# A nanobody on the helices of a Nitratiruptor nucleotidyltransferase

A tyrosine on one helix of the target, a nucleotidyltransferase from an unclassified Nitratiruptor, met the binder in two ways: it lay against nonpolar side chains and hydrogen-bonded to the backbone of a loop. Around it spread a mostly helical surface rich in acidic residues and lysines.

Target sequence: MLAKRLKHYFYEADIHIGKIQRAKKVLKEVMPLKSLKLEEKYLDKLDILAFRFAKLQDLLGEKIFRNILEYSGYPVDGKRFVEILAELEKEKFLDVDSWIELRKYRNFLAHEYPHEEELRIEAINFIFENSDYLTEITKKLEKYYHEIESSGN

Starting binder, a 122-residue nanobody (VHH): QVQLQESGGGLVQAGGSLRLSCAASGNTDDIVASGWYRQAPGKEREFVASITRYGSTYYADSVKGRFTISRDNAKNTVYLQMNSLKPEDTAVYYCAVAEFSGRLRRYEFDYWGQGTQVTVSS

Backbone model:
């Protein structure tokens, strides 16, 4: 049950990662952005990058983090999200301050701020430069999942 | 511990090419980025190029279009192909790698090679 759920979550995460990486290959031609006056093909890829980055971060934070710790034997019942992050940091999967910084930019992209084009460009450039952070967390956790699975009695 | 060994430096005429290699050994499983820096006499060390584990590449403006960074995961080796070399490219070139620490570390490399001299004559 738990192992099958995690397998599904990692499959979904890999889909998001693939779409992020494909969008970044095209976007590399115009990065770092100076304006949003771009051909439609680049605007489409920016939308894909933002959407898939947000989906990957949500999948990690809302599903994978708690489930992988439970699968490893950590007692997750009653733990708040901050405690889940602290345990993952203790195990060297992430840094809490780095996670929070990425979440701020992800939240900024999810909310329209009138007359904030320069900040939107900054957030896009930041996400473009830092999306591999989520990919690395995902891959380390997926490796850990397989290590637990192969040692399961 | 990671150990880095650069090779491929030397003397070349302006307009020529060189290919630098950086072989990594030791505990390389957590290396997430590799890069090249250079330092000319009397100058601060400056960024040249980097490549992530997932193939994303970054270049200093002064080398874009002339230098290409690549890697061979099977050999744990990173390459810098340097074309259209100019006298101002003369420097000691250092290989560097970063391990995943859980932090955003765009500019912090953990291990450095001893450097290889590149000299471009006019």
């Amino acid at each position: 049950m738990l192992a099958k759920r995690l397998k599904h979550y990692f499959y979904e995460a890999d889909i998001h990662i693939g779409k992020i990486q494909r969008a970044k290959k095209v976007l590399k031609e115009v990065m770092p952005l100076k304006s949003l006056k771009l051909e439609e093909k680049y605007l489409d890829k920016l939308d894909i990058l933002a959407f898939r980055f947000a989906k990957l971060q949500d999948l990690l934070g809302e599903k994978i983090f708690r489930n992988i710790l439970e699968y490893s034997g950590y007692p997750v019942d009653g733990k708040r999200f901050v405690e889940i992050l602290a345990e993952l940091e203790k195990e060297k999967f992430l840094d809490v301050d780095s996670w929070i910084e990425l979440r701020k930019y992800r939240n900024f992209l999810a909310h329209e701020y009138p007359h904030e084009e320069e900040l939107r460009i900054e957030a896009i450039n930041f996400i473009f430069e830092n999306s591999d952070y989520l990919t690395e967390i995902t891959k380390k956790l997926e490796k850990y999942y397989h290590e637990i699975e192969s040692s399961g009695n | 511990q990671v150990q880095l060994q650069e090779s491929g430096g030397g003397l070349v005429q302006a307009g020529g090419s060189l290919r630098l290699s950086c072989a990594a050994s030791g505990n390389t499983d957590d290396i997430v980025a590799s890069g090249w820096y250079r330092q000319a006499p009397g100058k601060e060390r400056e960024f040249v190029a980097s490549i992530t584990r997932y193939g994303s590449t970054y270049y200093a403006d002064s080398v874009k279009g002339r230098f290409t960074i690549s890697r061979d995961n099977a050999k744990n080796t990173v390459y810098l192909q340097m074309n259209s070399l100019k006298p101002e490219d003369t420097a000691v070139y250092y290989c560097a790698v970063a391990e995943f620490s859980g932090r955003l570390r765009r500019y912090e490399f953990d291990y450095w090679g001893q450097g290889t001299q590149v000299t471009v004559s006019s």

All structures and effects on binding described here came from computational prediction, and none was measured. Numbering is sequential along each chain and follows no antibody scheme.

The tyrosine was target Y133, and its partners were F100, G102 and L104 in the binder's CDR3. CDR1 reached target E136 and K140, while CDR2 lay mainly along D132, T135 and E136. Each candidate was made from the best design so far, called the baseline, and compared with it.

## CDR1 and the middle of CDR3

The first candidate combined D30Y with L104A and was predicted to underperform the baseline. Binder D30 had formed a salt bridge with target K140, and L104 had nestled among target S98, L102, N130 and Y133. The candidate could not be placed reliably on the target. Losing either the charge or the leucine's nonpolar bulk could have been responsible, and neither change was kept.

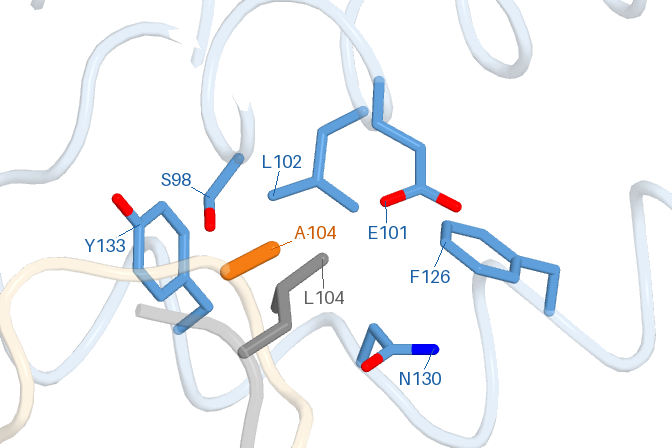
L104A overlaid on the earlier pose, with the old side chain in gray, the new one in orange, and target residues including S98, L102, N130 and Y133 in blue. Each close-up shows one of several predicted models, with close polar atoms joined by dashes; the discussion ignores those that don't recur across predictions.

R103Y yielded a binder expected to grip the target less firmly than the baseline. This CDR3 arginine had rested against target D95 and paired with its carboxylate. Tyrosine offers a broad surface but no positive charge, a plausible handicap beside an aspartate, although the new binding geometry was too uncertain to confirm this.

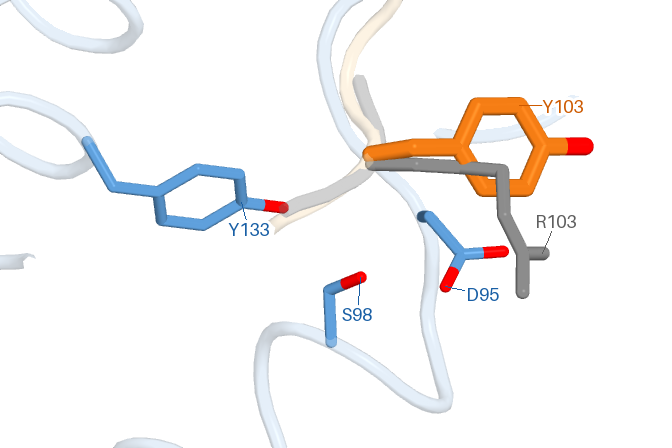
R103Y with target D95, S98 and Y133.

The computed affinity conferred by V32K trailed that of the baseline. In CDR1, V32 had leaned on target E136. A lysine could in principle pair with that glutamate, but no dependable complex emerged, suggesting that a short nonpolar side chain fitted the space better. The starting design remained the baseline.

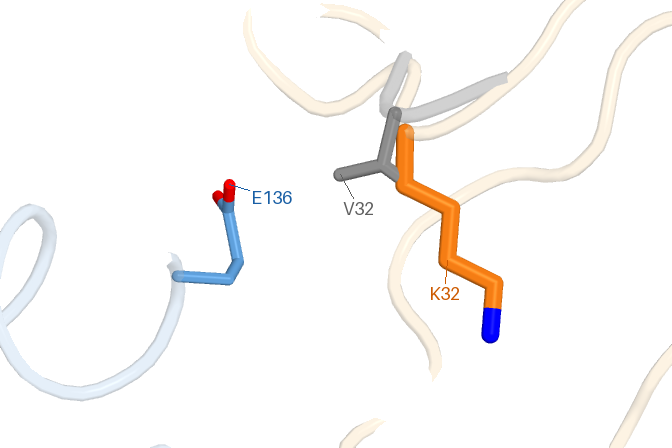
V32K overlaid on the earlier pose, beside target E136.

## CDR3 between the Y133 helix and the K92 loop

F100W and S101T, applied together, yielded a far tighter binder in the prediction, and both were carried forward. F100 had lain against target Y133, E136 and K140. W100 kept these neighbours, reached I137 and hydrogen-bonded to the backbone of target K92. An indole suits such a site because it adds both ring surface and an NH donor that phenylalanine lacks.

Binder position 101 made no lasting contact as either serine or threonine. In CDR2, S56 gained hydrogen bonds to target K24 and D132, while T57 lost its bond to target K28. This candidate alone could not divide the credit between the two changes.

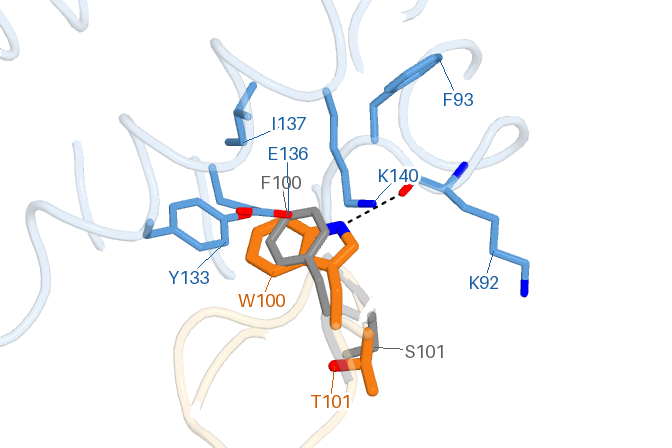
F100W and S101T with target K92, F93, Y133, E136, I137 and K140.

G102N in the binder greatly weakened modelled binding. The glycine's backbone had hydrogen-bonded to target Y133 and to the backbone of D95. So close an approach probably left little room for a side chain, or relied on glycine's conformational freedom. The asparagine variant found no convincing placement.

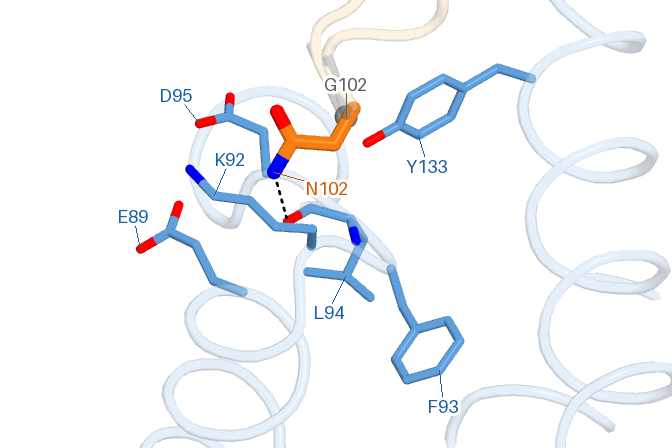
G102N with the target's K92–D95 loop, E89 and Y133.

What W100F produced was much weaker predicted binding. The restored phenylalanine still touched target Y133, E136 and K140, but the I137 contact and the bond to K92 vanished, as did the hydrogen bonds of binder S56. A new bond from binder Y58 to target E129 did not make up the difference. Because T101 stayed in place, this reversal identified tryptophan as the change on which the earlier gain depended.

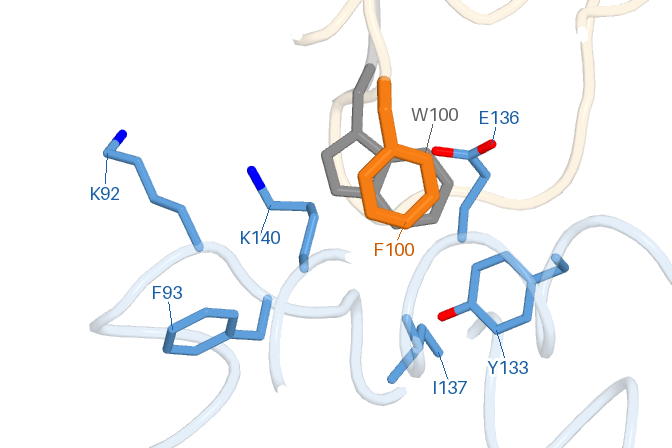
W100F with target K92, Y133, E136, I137 and K140.

V32K, tried again on the baseline carrying W100 and T101, underperformed it by a wide computed margin. As before, a valine resting on target E136 was replaced and the complex became uncertain. The improved CDR3 evidently did not make lysine acceptable in this part of CDR1.

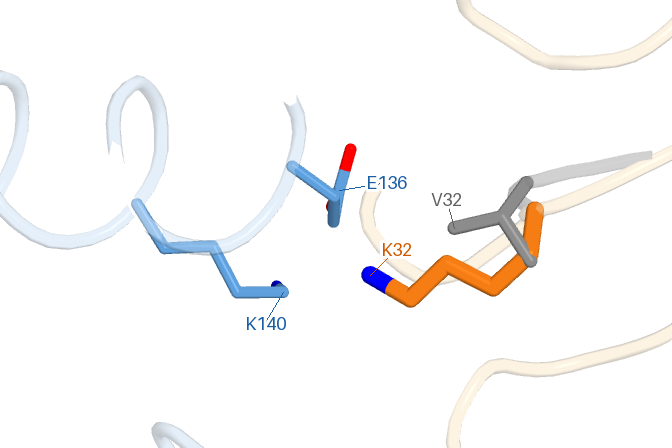
V32K overlaid on the earlier pose, near target E136 and K140.

W100F with R103Y yielded a binder predicted to hold the target far less firmly. The pair removed the indole that linked the target's K92 loop to its Y133 helix, along with an arginine that in this baseline lay against target D95 without a salt bridge. No trustworthy arrangement resulted. Each change had been unfavorable alone, and their shares here could not be separated.

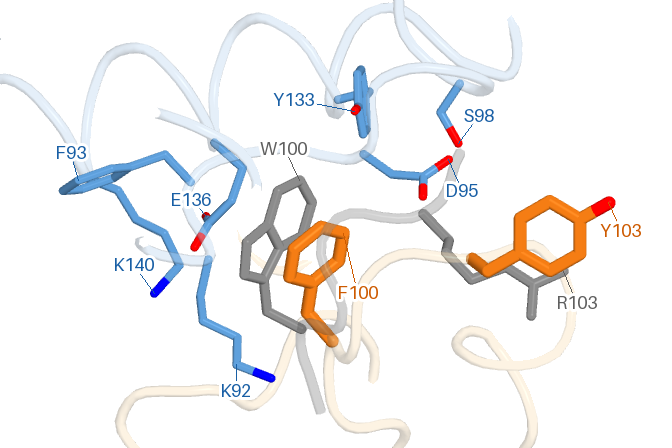
W100F and R103Y overlaid on the earlier pose, with target residues including K92, D95, Y133 and K140.

## The acidic helix face and the patch around L102

The predicted affinity conferred by R53K exceeded that of the baseline, and the change was carried forward. In CDR2, R53 had both pressed against target E136 and formed a salt bridge with it; K53 kept only the salt bridge. Either side chain complements a glutamate's charge, and the contacts did not explain why lysine fared better.

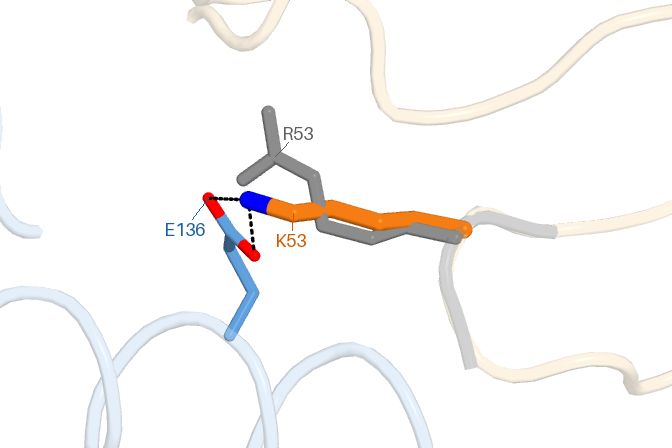
R53K beside target E136.

G102M and L104V, applied to this new baseline, yielded a far looser binder in the model. M102 preserved the glycine's backbone bonds and settled against target K92, L94 and D95, but binder W100 lost its hydrogen bond to K92. V104 stayed in touch with target S98, N130 and Y133, exchanging E101 for L102 and F126, and the backbone of binder R105 gained a bond to N130. The added contacts may have come at the tryptophan's expense, though the shorter side chain at 104 could also have contributed.

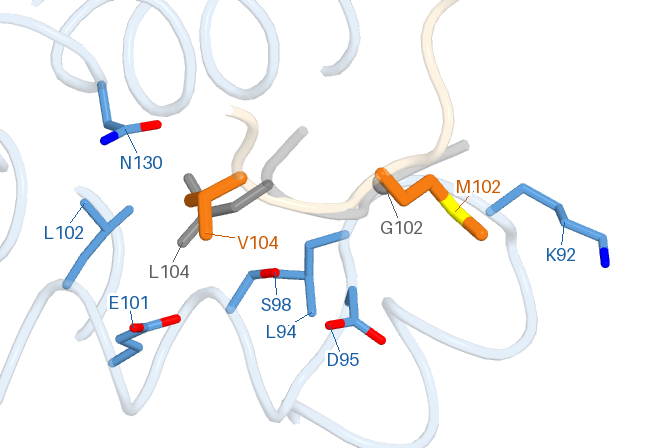
G102M and L104V with target K92, L94, D95, S98, E101, L102 and N130.

L104N sharply weakened computed binding. Leucine had hydrogen-bonded through its backbone to target S98 while fitting against S98, E101, N130 and Y133. Asparagine is similarly branched, but its amide is costly to remove from water unless it finds partners. That mismatch was a likely cause, though there was no reliable structure in which to examine it.

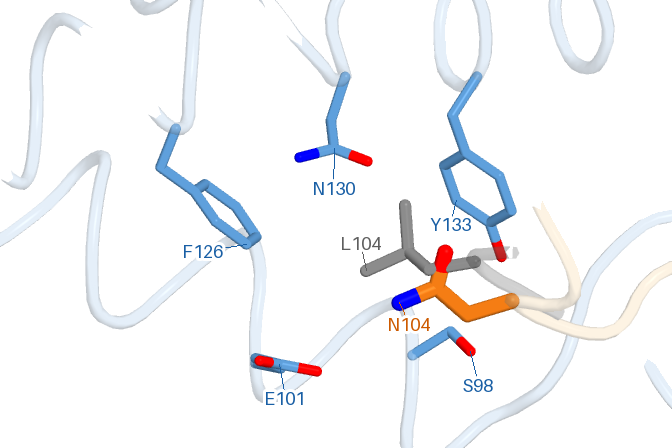
L104N overlaid on the earlier pose, among target S98, E101, F126, N130 and Y133.

What T52K produced was far weaker modelled binding. Binder T52 had hydrogen-bonded to target D132, whereas the longer lysine reached the backbone of E129 instead. Elsewhere in CDR2, S56 lost its bonds to target K24 and D132, Y58 lost its own bond to the E129 backbone, and T57 regained target K28. The lysine formed no salt bridge despite the acids nearby, and its length seemed to upset a network suited to a short hydroxyl side chain.

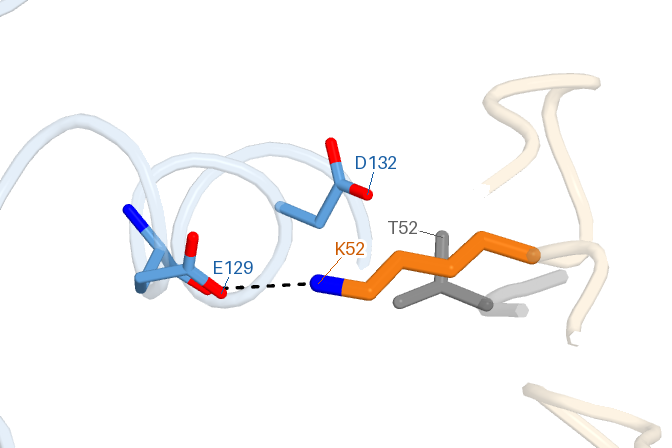
T52K with target E129 and D132.

## The aromatic contacts and their neighbours

The candidate carrying W100H was predicted to underperform the baseline severely, and its position on the target was unresolved. Histidine has a ring NH, as tryptophan does, but is smaller and more polar. It probably could not cover target Y133, E136, I137 and K140 while also reaching the K92 backbone. Taken with the phenylalanine result, this suggested that the site favored the full span of an indole.

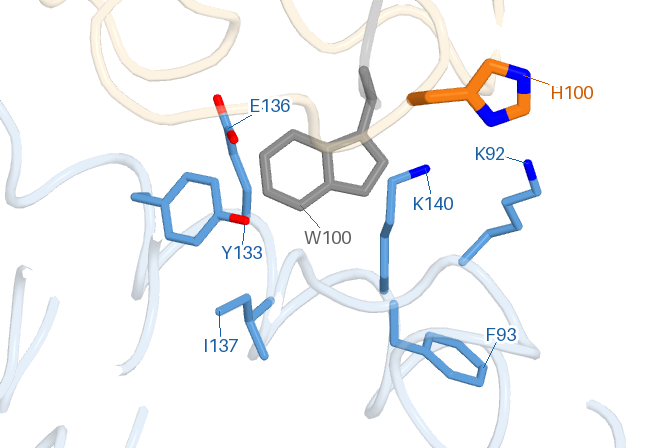
W100H with target K92, F93, Y133, E136, I137 and K140.

S56R with L104K yielded a binder expected to grip much less firmly, with no well-defined complex. Arginine replaced a small hydrogen-bonding partner of target K24 and D132, potentially bringing like charges together at K24. Lysine put a charge where leucine had lain against target Y133 and its neighbours. Either change could have done the damage.

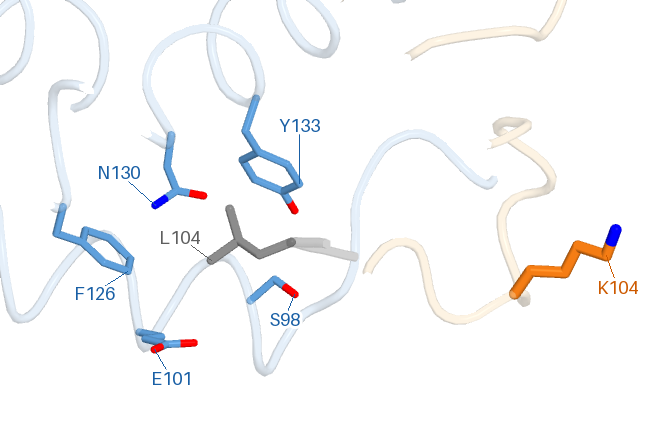
L104K overlaid on the earlier pose, among target S98, E101, F126, N130 and Y133.

The computed affinity conferred by Y54K fell far behind that of the baseline. This CDR2 tyrosine had stretched across target D132, T135, E136 and K139, hydrogen-bonding to E136. The lysine variant could not be positioned with any certainty. Its charge might have suited the acids, but a flexible chain was presumably a poor replacement for a broad ring, particularly beside target K139.

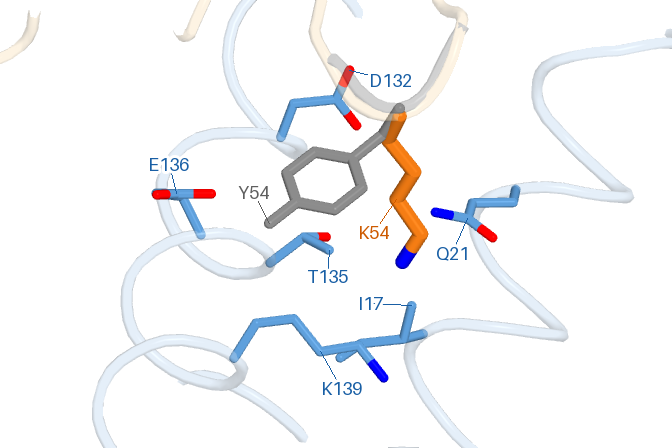
Y54K overlaid on the earlier pose, with target residues including D132, T135, E136 and K139.

## The flanks at D95 and K24

G102H and R106H, applied together, yielded a much looser predicted binder. Like methionine, H102 retained the backbone bonds and lay against target K92, L94 and D95, and again binder W100 lost its bond to K92. Binder R106 had rested on target E129 and formed a salt bridge with it, whereas H106 found no regular partner. Both losses were plausible contributors.

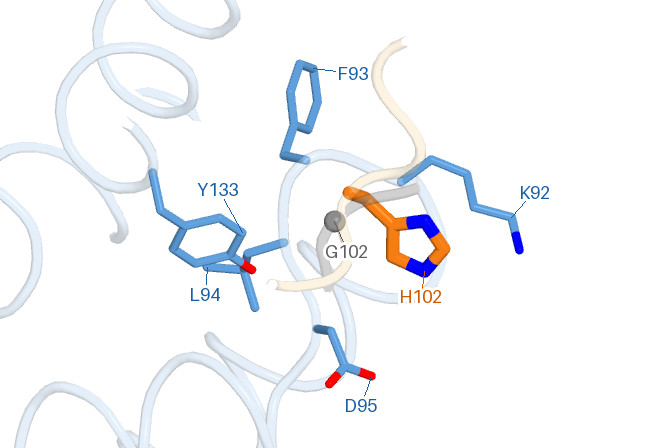
G102H with target K92, F93, L94, D95 and Y133.

G102I on its own greatly weakened modelled binding. Isoleucine also preserved the backbone bonds and touched target K92, L94 and D95, while the bonds from binder W100 to K92 and from binder Y58 to E129 disappeared. With no second change involved, this candidate showed that a side chain at 102 was enough to disturb the tryptophan's bond. The two binder positions appeared to compete for room beside the same target loop.

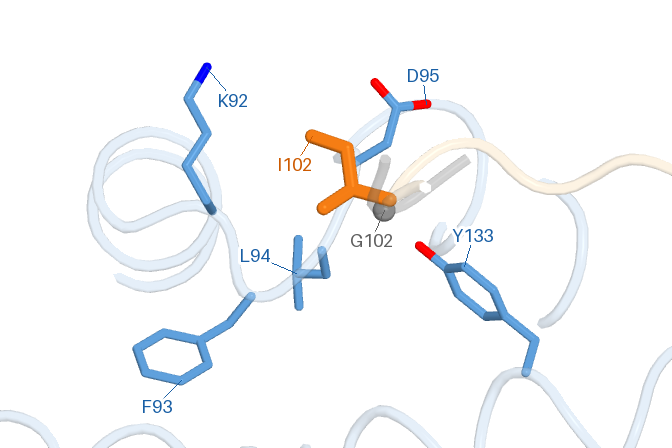
G102I with target K92, F93, L94, D95 and Y133.

What S56T produced was tighter predicted binding, and the change was kept. In CDR2, threonine maintained the serine's hydrogen bonds to target K24 and D132 and also nestled against K24. Its extra methyl group probably added contact surface while leaving the hydroxyl in place.

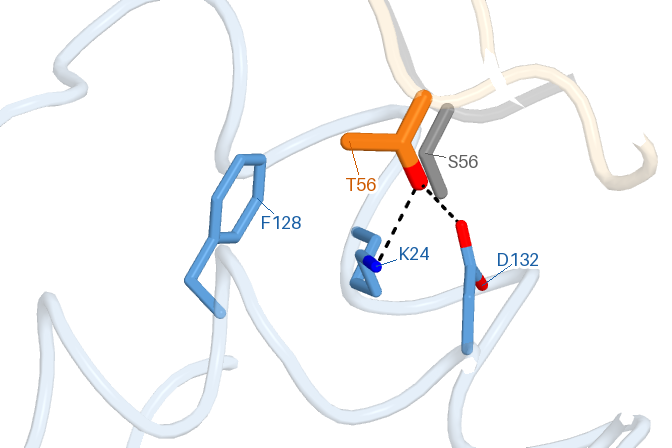
S56T with target K24, F128 and D132.

## The interface as a whole

The best design carried R53K, S56T, F100W and S101T. It was predicted to bind far better than the starting nanobody, and its interface was modelled with confidence.

Final sequence: QVQLQESGGGLVQAGGSLRLSCAASGNTDDIVASGWYRQAPGKEREFVASITKYGTTYYADSVKGRFTISRDNAKNTVYLQMNSLKPEDTAVYYCAVAEWTGRLRRYEFDYWGQGTQVTVSS

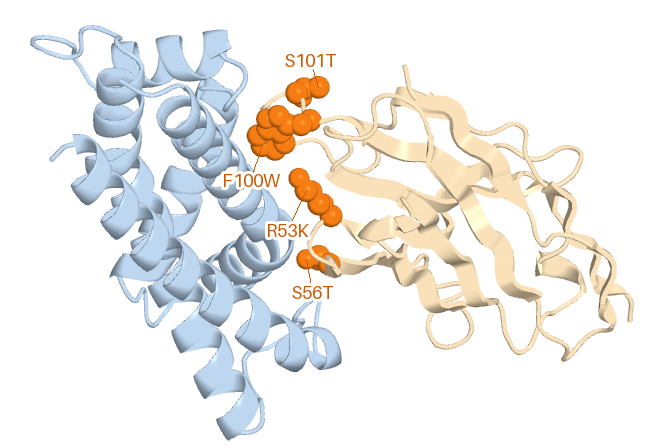
The final complex, with the target in pale blue, the binder in pale orange and the side chains that differ from the start as orange spheres.

In CDR3, the predictions favored tryptophan at 100, covering the target helix from Y133 to K140 while bonding to the K92 backbone. They favored glycine at 102, close against the target's D95 backbone, and nonpolar leucine at 104, among target S98, L102, N130 and Y133. Arginine was preferred to tyrosine at 103, beside D95. T101 was carried along without evidence of a benefit of its own.

In CDR2, the predictions favored short hydroxyl side chains around target D132, with threonine at both 52 and 56. They also favored lysine at 53 to pair with target E136, and tyrosine at 54 to lie along the helix. In CDR1, compact V32 was preferred to lysine, and D30 retained its salt bridge to target K140, although its contribution was never isolated.

The choices to avoid, by the same predictions, were smaller rings at binder position 100, added bulk at 102, a polar side chain at 104, and lysine at 32, 52 or 54. A nearby acid did not ensure that a positive charge would help, and new contacts did not ensure a gain when existing hydrogen bonds were lost. The changes predicted to strengthen binding kept the chemical character of the original residue and adjusted its size or reach.